Substitutions in an antibody Fv modelled against a four-helix bundle copper-binding protein

The binder covered a largely helical surface of the four-helix bundle copper-binding protein, together with two short loops, where exposed hydrophobic side chains lay among many charged ones. All structures were computed rather than measured, as was every verdict on whether a substitution strengthened, weakened or maintained binding.

Target sequence: MRNEKLIHALGNCINHCNYCADACLDEENVKMMVKCIRTDRVCAEVCAALNQVLSTNYKDVQGLIDYCIKVCNACADECGKHDHKHCKDCAKACRECAEACKQYAA

Starting Fv: VH: QVQLVQSGAEVKKPGASVKVSCKASGYTFTDHVLEWVRQAPRQGLEWMGEIFPEVDKTRLNQKFKDRVTMTRDTSTSTVYMELSSLRSEDTAVYYCARDHFQDDEDYWGQGTLVTVSS VL: DIVMTQTPLSLSVTPGQPASISCRSSQSLKYEKGRQLLYWYLHKPGQPPQLLIYEASNRYSGVPDRFSGSGSGTDFTLKISRVEAEDVGVYYCMQQRSLPYTFGGGTKVEIK

Co-folded model of the target and the binder:
């Protein structure tokens, strides 16, 4: 598969972001989680868009990669503010995804 | 612009119930928790509870848990606070608020005076 | 419940002079990553409460820089470097660390 390592990192990030957003809704103090939920949902959508494009032969992808790095790092920053396991796991997945994006070579 | 517009003043007898509304506009209603805070005459502020409209999740001050109900209507972007078995000490101004913690912005309704007297 | 104790109960201040309000909590207000979940509000007659300081020390947008907050754990202070006529009202601290959220008893600030 073309771009297999990055596609797998994006998939893992998507899953963790979606799970983290859902788990945040179940927290007792949901108010403290609202920014995390929003950031998770945005990150999942951006990662999904890049994942799908990278599965094609389309080559002009660096702008979307750069934005994905920004969003993944913002999501990791926001999730990293919380001590819940789902937040810590999501922050780790987002950091790993951002690193995988940085190593993309056209 | 964000606005929180509350229902008008009410006069009730002891033992009755009151339902105060708070209509939100200027933002995506389901994205933010709304709080209810009251102040009795010559007394301080008291937090009553909150509701997250997206999932209809409430957290209530245990002092009021058997007497207070918070609900929402997403079709009208309105939250409601209902206080039952009213007592004279429930005479207060009731505020709804969208507080700063969620997105760096703090908004309050204009307040609703509820008077409980025989 | 976390008890919030404010002192003094009232202040009568000559315009242009400083004012200081203390807020003490019965439990630590420290949250994840060292954030202090302590808030200061000003409640003027006929208006809803106004946020002044969030998370102990951060000035809310539009609040004059003569207002400052400090403290951590259980001891917090609001300072007004030069009190003006528009600063009259009742000041409340509030904690959001644990349910139920609780306010201090208030400090009435007046001009003499």
């Amino acid at each position: 598969m073309r771009n297999e390592k990055l596609i797998h990192a994006l998939g893992n990030c998507i899953n963790h972001c979606n799970y983290c957003a859902d788990a945040c809704l179940d927290e007792e103090n949901v108010k403290m989680m609202v920014k995390c939920i929003r950031t998770d949902r945005v990150c999942a959508e951006v990662c999904a868009a890049l994942n799908q494009v990278l599965s094609t032969n389309y080559k002009d992808v660096q702008g979307l990669i750069d934005y994905c790095i920004k969003v993944c790092n913002a999501c990791a920053d926001e999730c990293g503010k919380h001590d819940h396991k789902h937040c810590k796991d999501c922050a780790k997945a987002c950091r790993e995804c951002a690193e995988a994006c940085k190593q993309y070579a056209a | 612009q964000v606005q929180l517009v509350q229902s008008g003043a009410e006069v009730k007898k002891p033992g009755a119930s009151v339902k105060v509304s708070c209509k939100a506009s200027g933002y995506t209603f389901t994205d933010h928790v709304l709080e209810w805070v009251r102040q009795a005459p010559r007394q301080g502020l008291e937090w009553m509870g909150e509701i997250f409209p997206e999932v209809d999740k409430t957290r209530l001050n245990q002092k009021f848990k058997d007497r207070v109900t918070m609900t929402r209507d997403t079709s009208t972007s309105t939250v409601y606070m209902e206080l039952s078995s009213l007592r004279s000490e429930d005479t207060a101004v009731y505020y709804c608020a969208r507080d700063h913690f969620q997105d760096d912005e703090d908004y309050w309704g204009q307040g609703t005076l509820v008077t409980v007297s025989s | 419940d976390i008890v919030m104790t404010q002192t003094p109960l009232s202040l009568s201040v000559t315009p242009g002079q400083p004012a200081s309000i203390s807020c003490r909590s019965s439990q630590s207000l420290k949250y994840e990553k060292g954030r202090q979940l302590l808030y200061w509000y000003l409640h003027k007659p006929g208006q809803p409460p106004q946020l002044l300081i969030y998370e102990a020390s951060n000035r809310y947008s539009g609040v004059p820089d003569r207002f400052s907050g400090s403290g951590s754990g259980t001891d917090f202070t609001l300072k007004i470097s030069r009190v003006e006529a528009e600063d009259v009202g009742v000041y409340y601290c509030m904690q959001q660390r644990s349910l139920p959220y609780t306010f201090g008893g208030g400090t009435k600030v007046e001009i003499k």

Numbering is sequential along each chain and follows no antibody scheme. Binder residues are labelled heavy or light, and all others belong to the target. In the starting model, heavy Glu35, Glu50 and Asp99 formed salt bridges with target Lys31. Heavy Phe52 rested on target Leu25, Val30 and Val34, while heavy Phe101, light Tyr31 and light Leu37 gathered around target Met32. Each round modified the best design so far, termed the template, and was compared with it.

Round 1. Where heavy Glu54→Asp + heavy Lys57→Arg was made, predicted affinity was preserved. The shorter acid kept the salt bridge to Arg41. Heavy Arg57 still bonded to the Leu25 backbone but exchanged a hydrogen bond to the Glu27 backbone for a salt bridge with Asp26. These charge-conserving changes appeared to be an even trade, and the template stayed as it was.

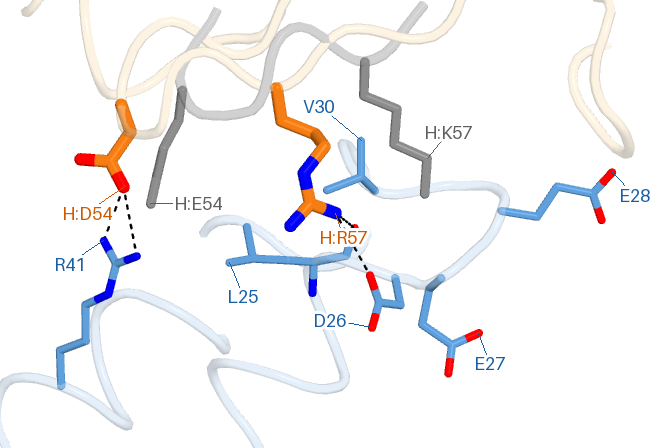
Heavy Glu54→Asp + heavy Lys57→Arg, with old side chains in gray, new ones in orange, and target residues, including Leu25, Asp26, Glu27 and Arg41, in blue. Throughout, dashed lines are the polar contacts of just the one model drawn; the description keeps to bonds found in a majority of the models.

Round 2. Heavy Phe52→Leu + light Tyr31→Arg was a probable impairment, and a large one. The original rings had covered the Leu25, Val30 and Val34 patch and Met32, respectively. The variant could not be placed reliably on the target, so its contacts offered no explanation and neither substitution could be singled out. Both were dropped.

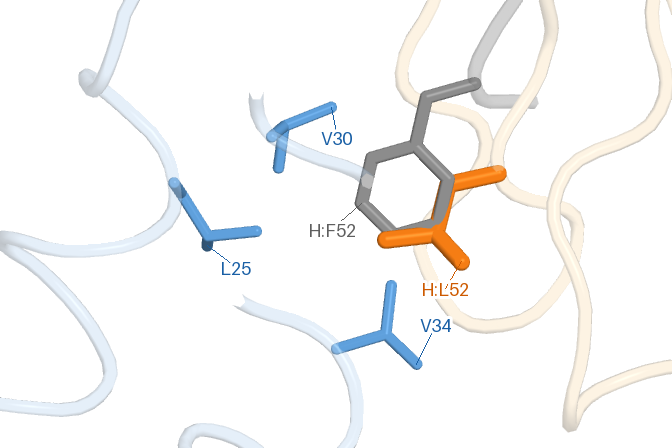
Heavy Phe52→Leu beside target Leu25, Val30 and Val34.

Round 3. Carrying heavy Arg59→Lys + light Tyr31→Asp, the binder was predicted to bind worse than the template. Heavy Arg59 had hydrogen-bonded to Asn29 and the Glu28 backbone, and light Tyr31 had lain against Met32. The new binding geometry was too uncertain to show what replaced those contacts, and the pair was discarded.

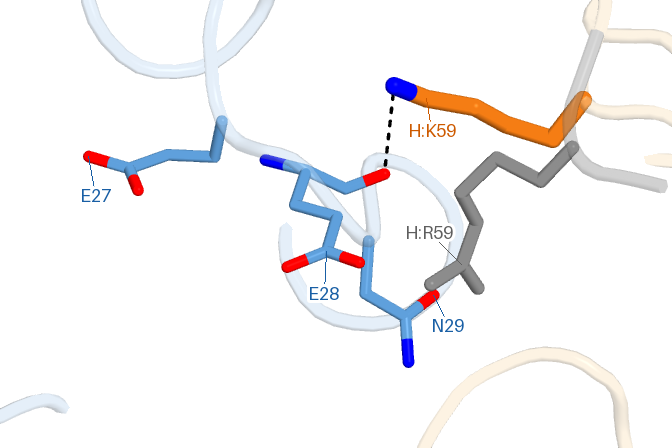
Heavy Arg59→Lys with target Glu27, Glu28 and Asn29.

Round 4. Computed binding with heavy Phe101→Tyr held. This CDR-H3 ring stayed on Met32 and gained a hydrogen bond to its backbone, but no longer leaned on Lys31. Polar contacts were both gained and lost elsewhere, perhaps cancelling out. The substitution was not adopted.

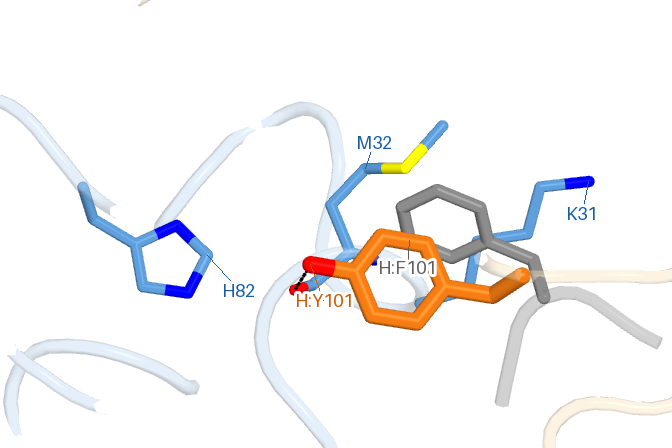
Heavy Phe101→Tyr near target Lys31, Met32 and His82.

Round 5. With heavy Lys57→Leu + light Glu32→Lys in place, modelled affinity was about unchanged. The leucine gave up hydrogen bonds to the Leu25 and Glu27 backbones for nonpolar contact with Val30. The lysine removed a like-charge approach to Asp83, but also a hydrogen bond to that residue's backbone. Gains plausibly offset losses, and the template was retained.

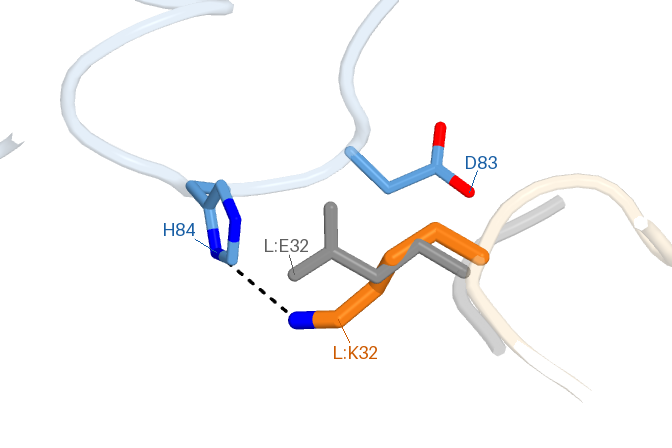
Light Glu32→Lys near target Asp83 and His84, with the old binder superimposed on the new pose.

Round 6. Heavy Glu54→Leu + heavy Phe101→Val was a probable improvement. In CDR-H2, the salt bridge to Arg41 gave way to packing against the same residue. In CDR-H3, the smaller valine kept contact with Met32, suggesting that no ring was needed there. Heavy Lys57 also gained a salt bridge to Asp26. The benefit could not be assigned to either substitution alone, and both entered the template.

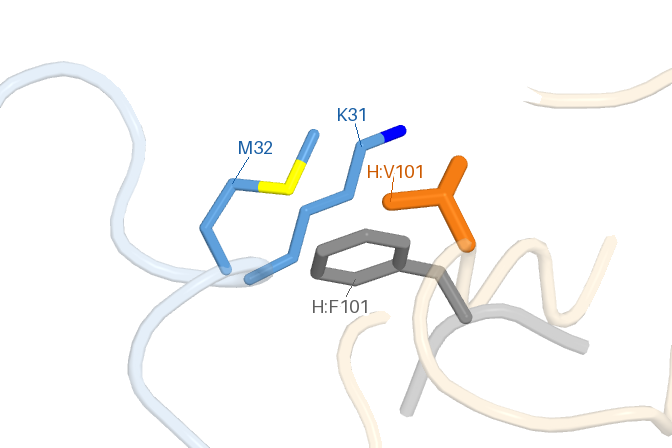
Heavy Phe101→Val beside target Lys31 and Met32.

Round 7. Carrying heavy Asp106→Glu, the binder was expected to bind better than the template. Neither acid made steady contact with the target from this CDR-H3 position. New hydrogen bonds nevertheless joined heavy Thr30 to Arg38, heavy Gln102 to Glu78, and the light Gln96 backbone to Asn29. The effect was presumably indirect, perhaps through the set of the loop. The substitution was carried forward.

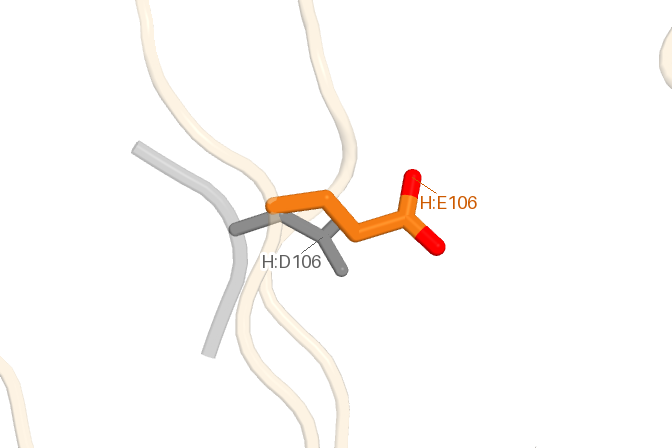
Heavy Asp106→Glu, with no target residue close enough to be drawn.

Round 8. Predicted binding with heavy Val33→Glu + light Tyr31→Leu worsened sharply. The glutamate kept the valine's contact with Lys31 and added a salt bridge, whereas the leucine lost the tyrosine's hold on Asn29 and Met32. Either that lost packing or the crowding of another acid into an already acidic pocket may have outweighed the new bridge. Neither change was kept.

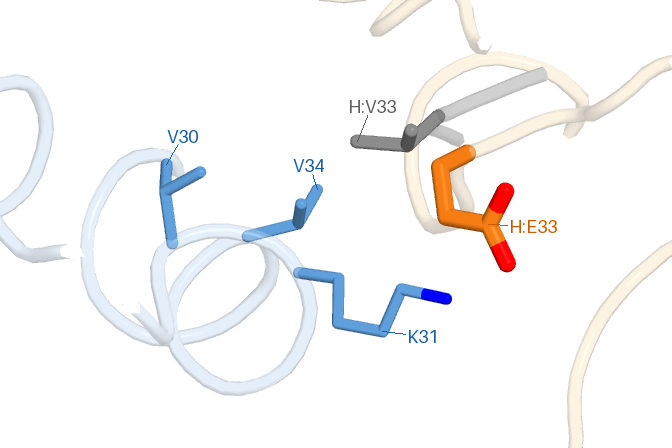
Heavy Val33→Glu with target Val30, Lys31 and Val34.

Round 9. Where heavy Val101→Ile + light Tyr31→Pro was made, computed affinity slipped. Isoleucine touched Lys31 and Met32, as valine did in the current template, but proline made no lasting contact in place of the tyrosine. The missing ring over Asn29 and Met32 seemed the likelier cause, although it was not isolated. The template stood.

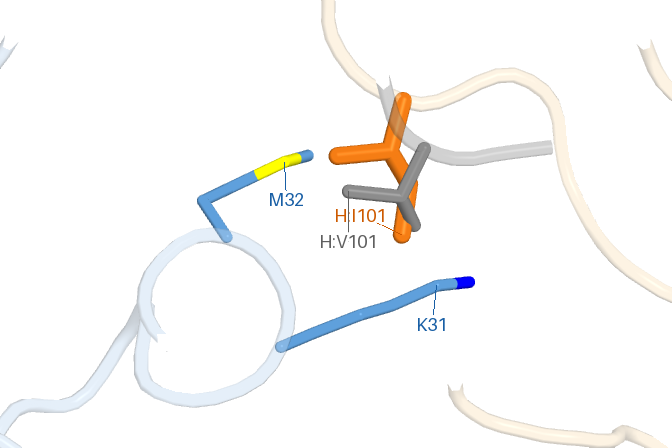
Heavy Val101→Ile next to target Lys31 and Met32.

Round 10. Heavy Asp104→Phe + light Arg97→Tyr amounted to a probable severe impairment. Heavy Asp104 had formed a salt bridge with Lys35, and the phenylalanine found no steady partner. Light Tyr97 preserved the hydrogen bond to Asn29, which came from the binder's backbone. Heavy Gln102 also lost its bond to Glu78. Poorer charge pairing may have contributed, and the pair was rejected.

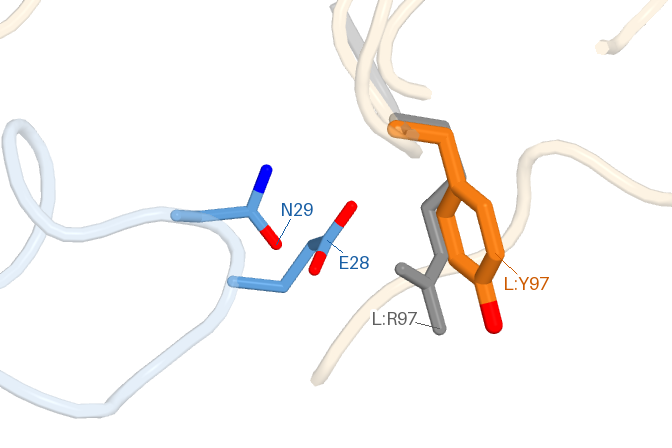
Light Arg97→Tyr beside target Glu28 and Asn29.

Round 11. Carrying heavy Val33→Ala, the binder was modelled as binding worse than the template. Valine had pressed against Lys31 from CDR-H1, whereas alanine scarcely reached it, and several CDR-H2 contacts shifted. This lone substitution suggested that the valine's bulk helped to seat the lysine, and valine was retained.

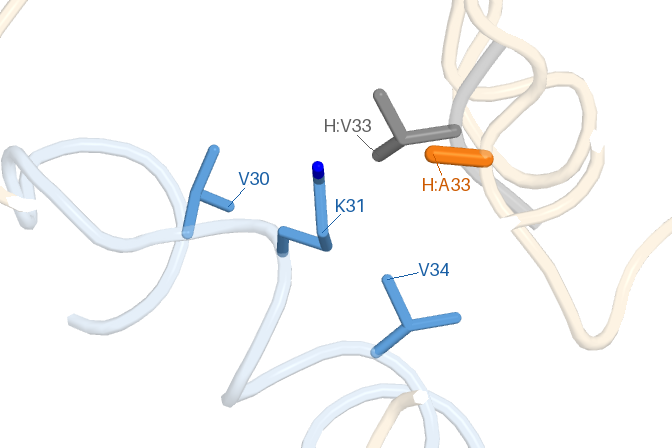
Heavy Val33→Ala near target Val30, Lys31 and Val34.

Round 12. Expected binding with heavy Asp31→Val worsened. The CDR-H1 aspartate had formed a salt bridge with Arg38. Valine merely lay against the arginine, and the neighbouring hydrogen bond from heavy Thr30 disappeared too. Arg38 therefore appeared to prefer a charged partner to a nonpolar one, and the aspartate stayed.

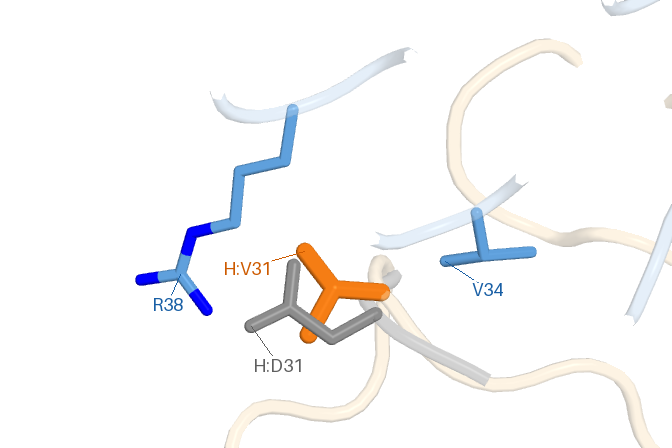
Heavy Asp31→Val with target Val34 and Arg38.

Round 13. Where light Tyr31→Asn + light Lys33→His was made, predicted affinity fell steeply. In the template, these CDR-L1 residues had supplied packing on Asn29 and Met32 and a salt bridge to Asp83, respectively. No dependable model of the new complex emerged, so loss of those contacts remained a conjecture. The pair was set aside.

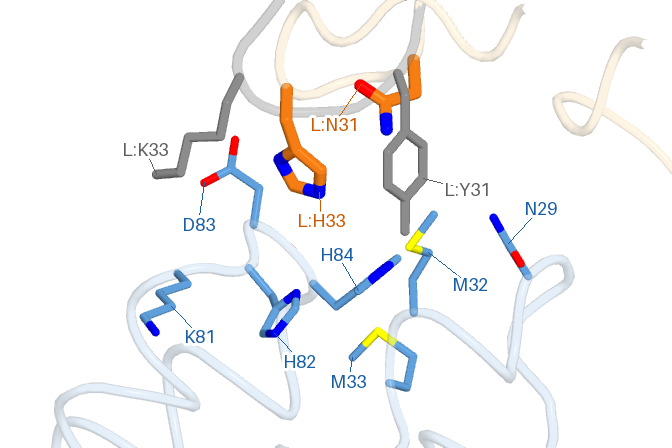
Light Tyr31→Asn + light Lys33→His among target residues including Asn29, Met32, Asp83 and His84.

Round 14. Heavy Asp56→Gly + heavy Lys57→Leu was a probable improvement. Heavy position 56 had no steady target contact before or after. The leucine settled on Val30, replacing the lysine's contacts with Leu25 and its salt bridge to Asp26. The same leucine had been part of a neutral pair in round 5, so the flexible glycine or the altered template may have mattered. Both substitutions joined the template.

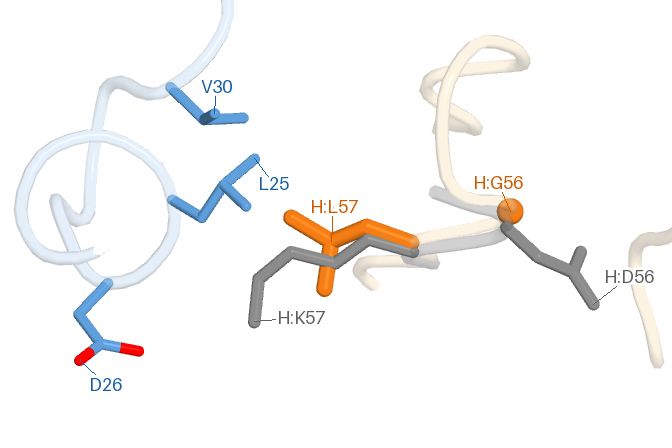
Heavy Asp56→Gly + heavy Lys57→Leu beside target Leu25, Asp26 and Val30.

Round 15. Carrying light Tyr31→Gln + light Leu99→Ile, the binder was predicted to bind far worse than the template. The tyrosine had covered Asn29 and Met32 and hydrogen-bonded to His84, but glutamine only grazed Asn29. In CDR-L3, isoleucine lost the leucine's backbone hydrogen bond and most of its packing with Glu28. Both light-chain loops seemed to loosen their grip, and neither change was adopted.

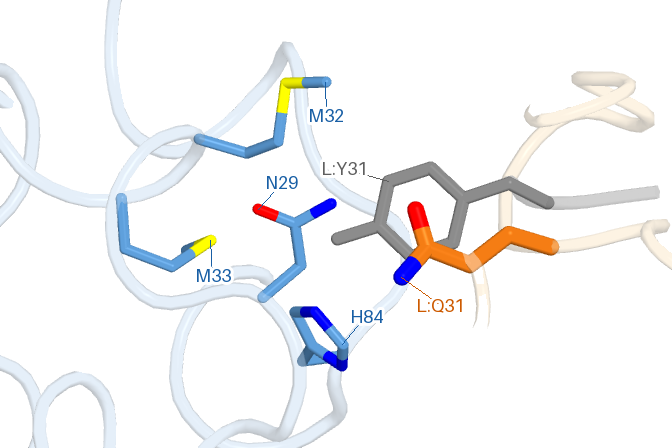
Light Tyr31→Gln with target Asn29, Met32, Met33 and His84.

Round 16. Modelled binding with light Lys30→Val held. Neither side chain engaged the target steadily, which probably explained why this CDR-L1 position tolerated losing its charge. The template was left unchanged.

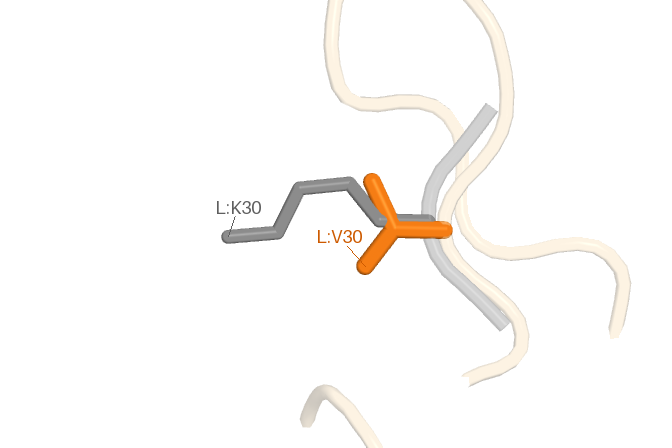
Light Lys30→Val, with no target residue near enough to appear.

Round 17. Where heavy Phe52→Leu + light Tyr60→Ala was made, computed affinity climbed. Leucine kept the contact with Val34 but relinquished Leu25, while heavy Arg59 came to rest on Val30. Light position 60, in CDR-L2, made no steady contact in either form, and heavy Asp99 lost its salt bridge to Lys31. The contacts did not readily explain the gain. Both substitutions were carried forward, and the tolerance of leucine here hinted that light Tyr31→Arg had been the costly change in round 2.

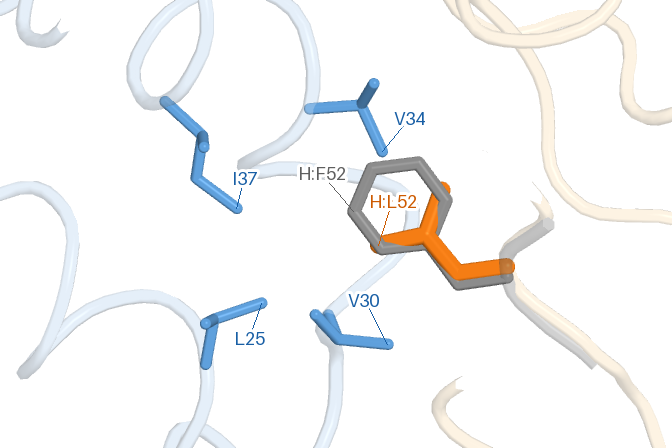
Heavy Phe52→Leu near target Leu25, Val30, Val34 and Ile37.

Round 18. Heavy Leu52→Tyr + light Tyr101→Asn was a probable impairment. The new tyrosine extended beyond Val34 to Leu25, Val30 and Ile37, whereas the asparagine in CDR-L3 hardly reached Lys31, against which the old ring had packed. Broader coverage of the hydrophobic patch thus brought no net benefit, possibly because one wall around the lysine had been removed. The pair was dropped.

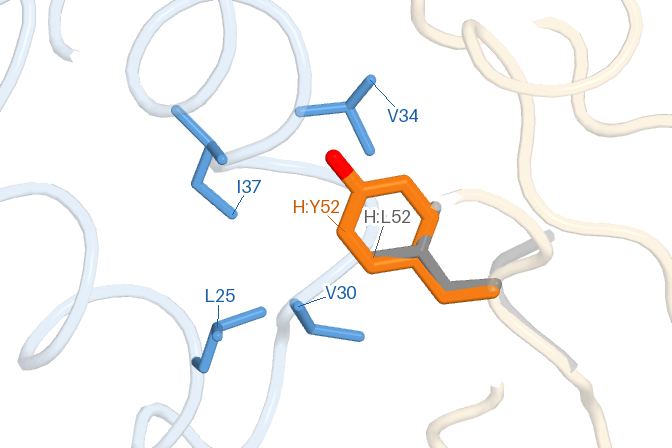
Heavy Leu52→Tyr near target Leu25, Val30, Val34 and Ile37.

The best design was the template from round 17, which had a confidently modelled interface and was predicted to bind far better than the starting Fv. It carried heavy Phe52→Leu + Glu54→Leu + Asp56→Gly + Lys57→Leu + Phe101→Val + Asp106→Glu, together with light Tyr60→Ala.

Final Fv: VH: QVQLVQSGAEVKKPGASVKVSCKASGYTFTDHVLEWVRQAPRQGLEWMGEILPLVGLTRLNQKFKDRVTMTRDTSTSTVYMELSSLRSEDTAVYYCARDHVQDDEEYWGQGTLVTVSS VL: DIVMTQTPLSLSVTPGQPASISCRSSQSLKYEKGRQLLYWYLHKPGQPPQLLIYEASNRASGVPDRFSGSGSGTDFTLKISRVEAEDVGVYYCMQQRSLPYTFGGGTKVEIK

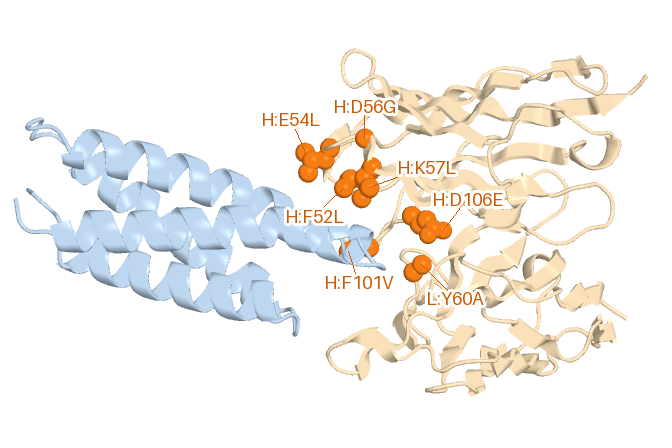
The whole final complex, with the target in pale blue, the binder in pale orange, and side chains that differ from the start as orange spheres.

Overall, the predictions favored a binder that enclosed target Lys31 with both charge and close packing. In the final model, heavy Glu35 supplied the salt bridge, while heavy Val33, Asp99 and Val101 and light Tyr101 formed the walls. They also favored tyrosine at light position 31, over target Asn29 and Met32. All six variants that replaced it fared worse, although each carried a second substitution. An acid was preferred at heavy position 31, opposite Arg38. Paired substitutions gave weaker support to heavy Asp104 near Lys35, light Lys33 opposite Asp83, and heavy Arg59 and light Leu99 along the loop containing Glu28.

In CDR-H2, the favored combination placed aliphatic side chains at heavy positions 52, 55 and 57 against target Val34, Leu25 and Val30, with leucine at heavy position 54 and glycine at 56. Salt bridges to Asp26 and Arg41 appeared dispensable, and glutamate was preferred to aspartate at heavy position 106 despite making no steady contact. The predictions argued against replacing light Tyr31, shrinking the side chains at heavy position 33 or, less certainly, light position 101, and exchanging the acids near Arg38 and Lys35 for hydrophobic residues. Neither an extra salt bridge nor a larger ring paid off when established packing was lost alongside it.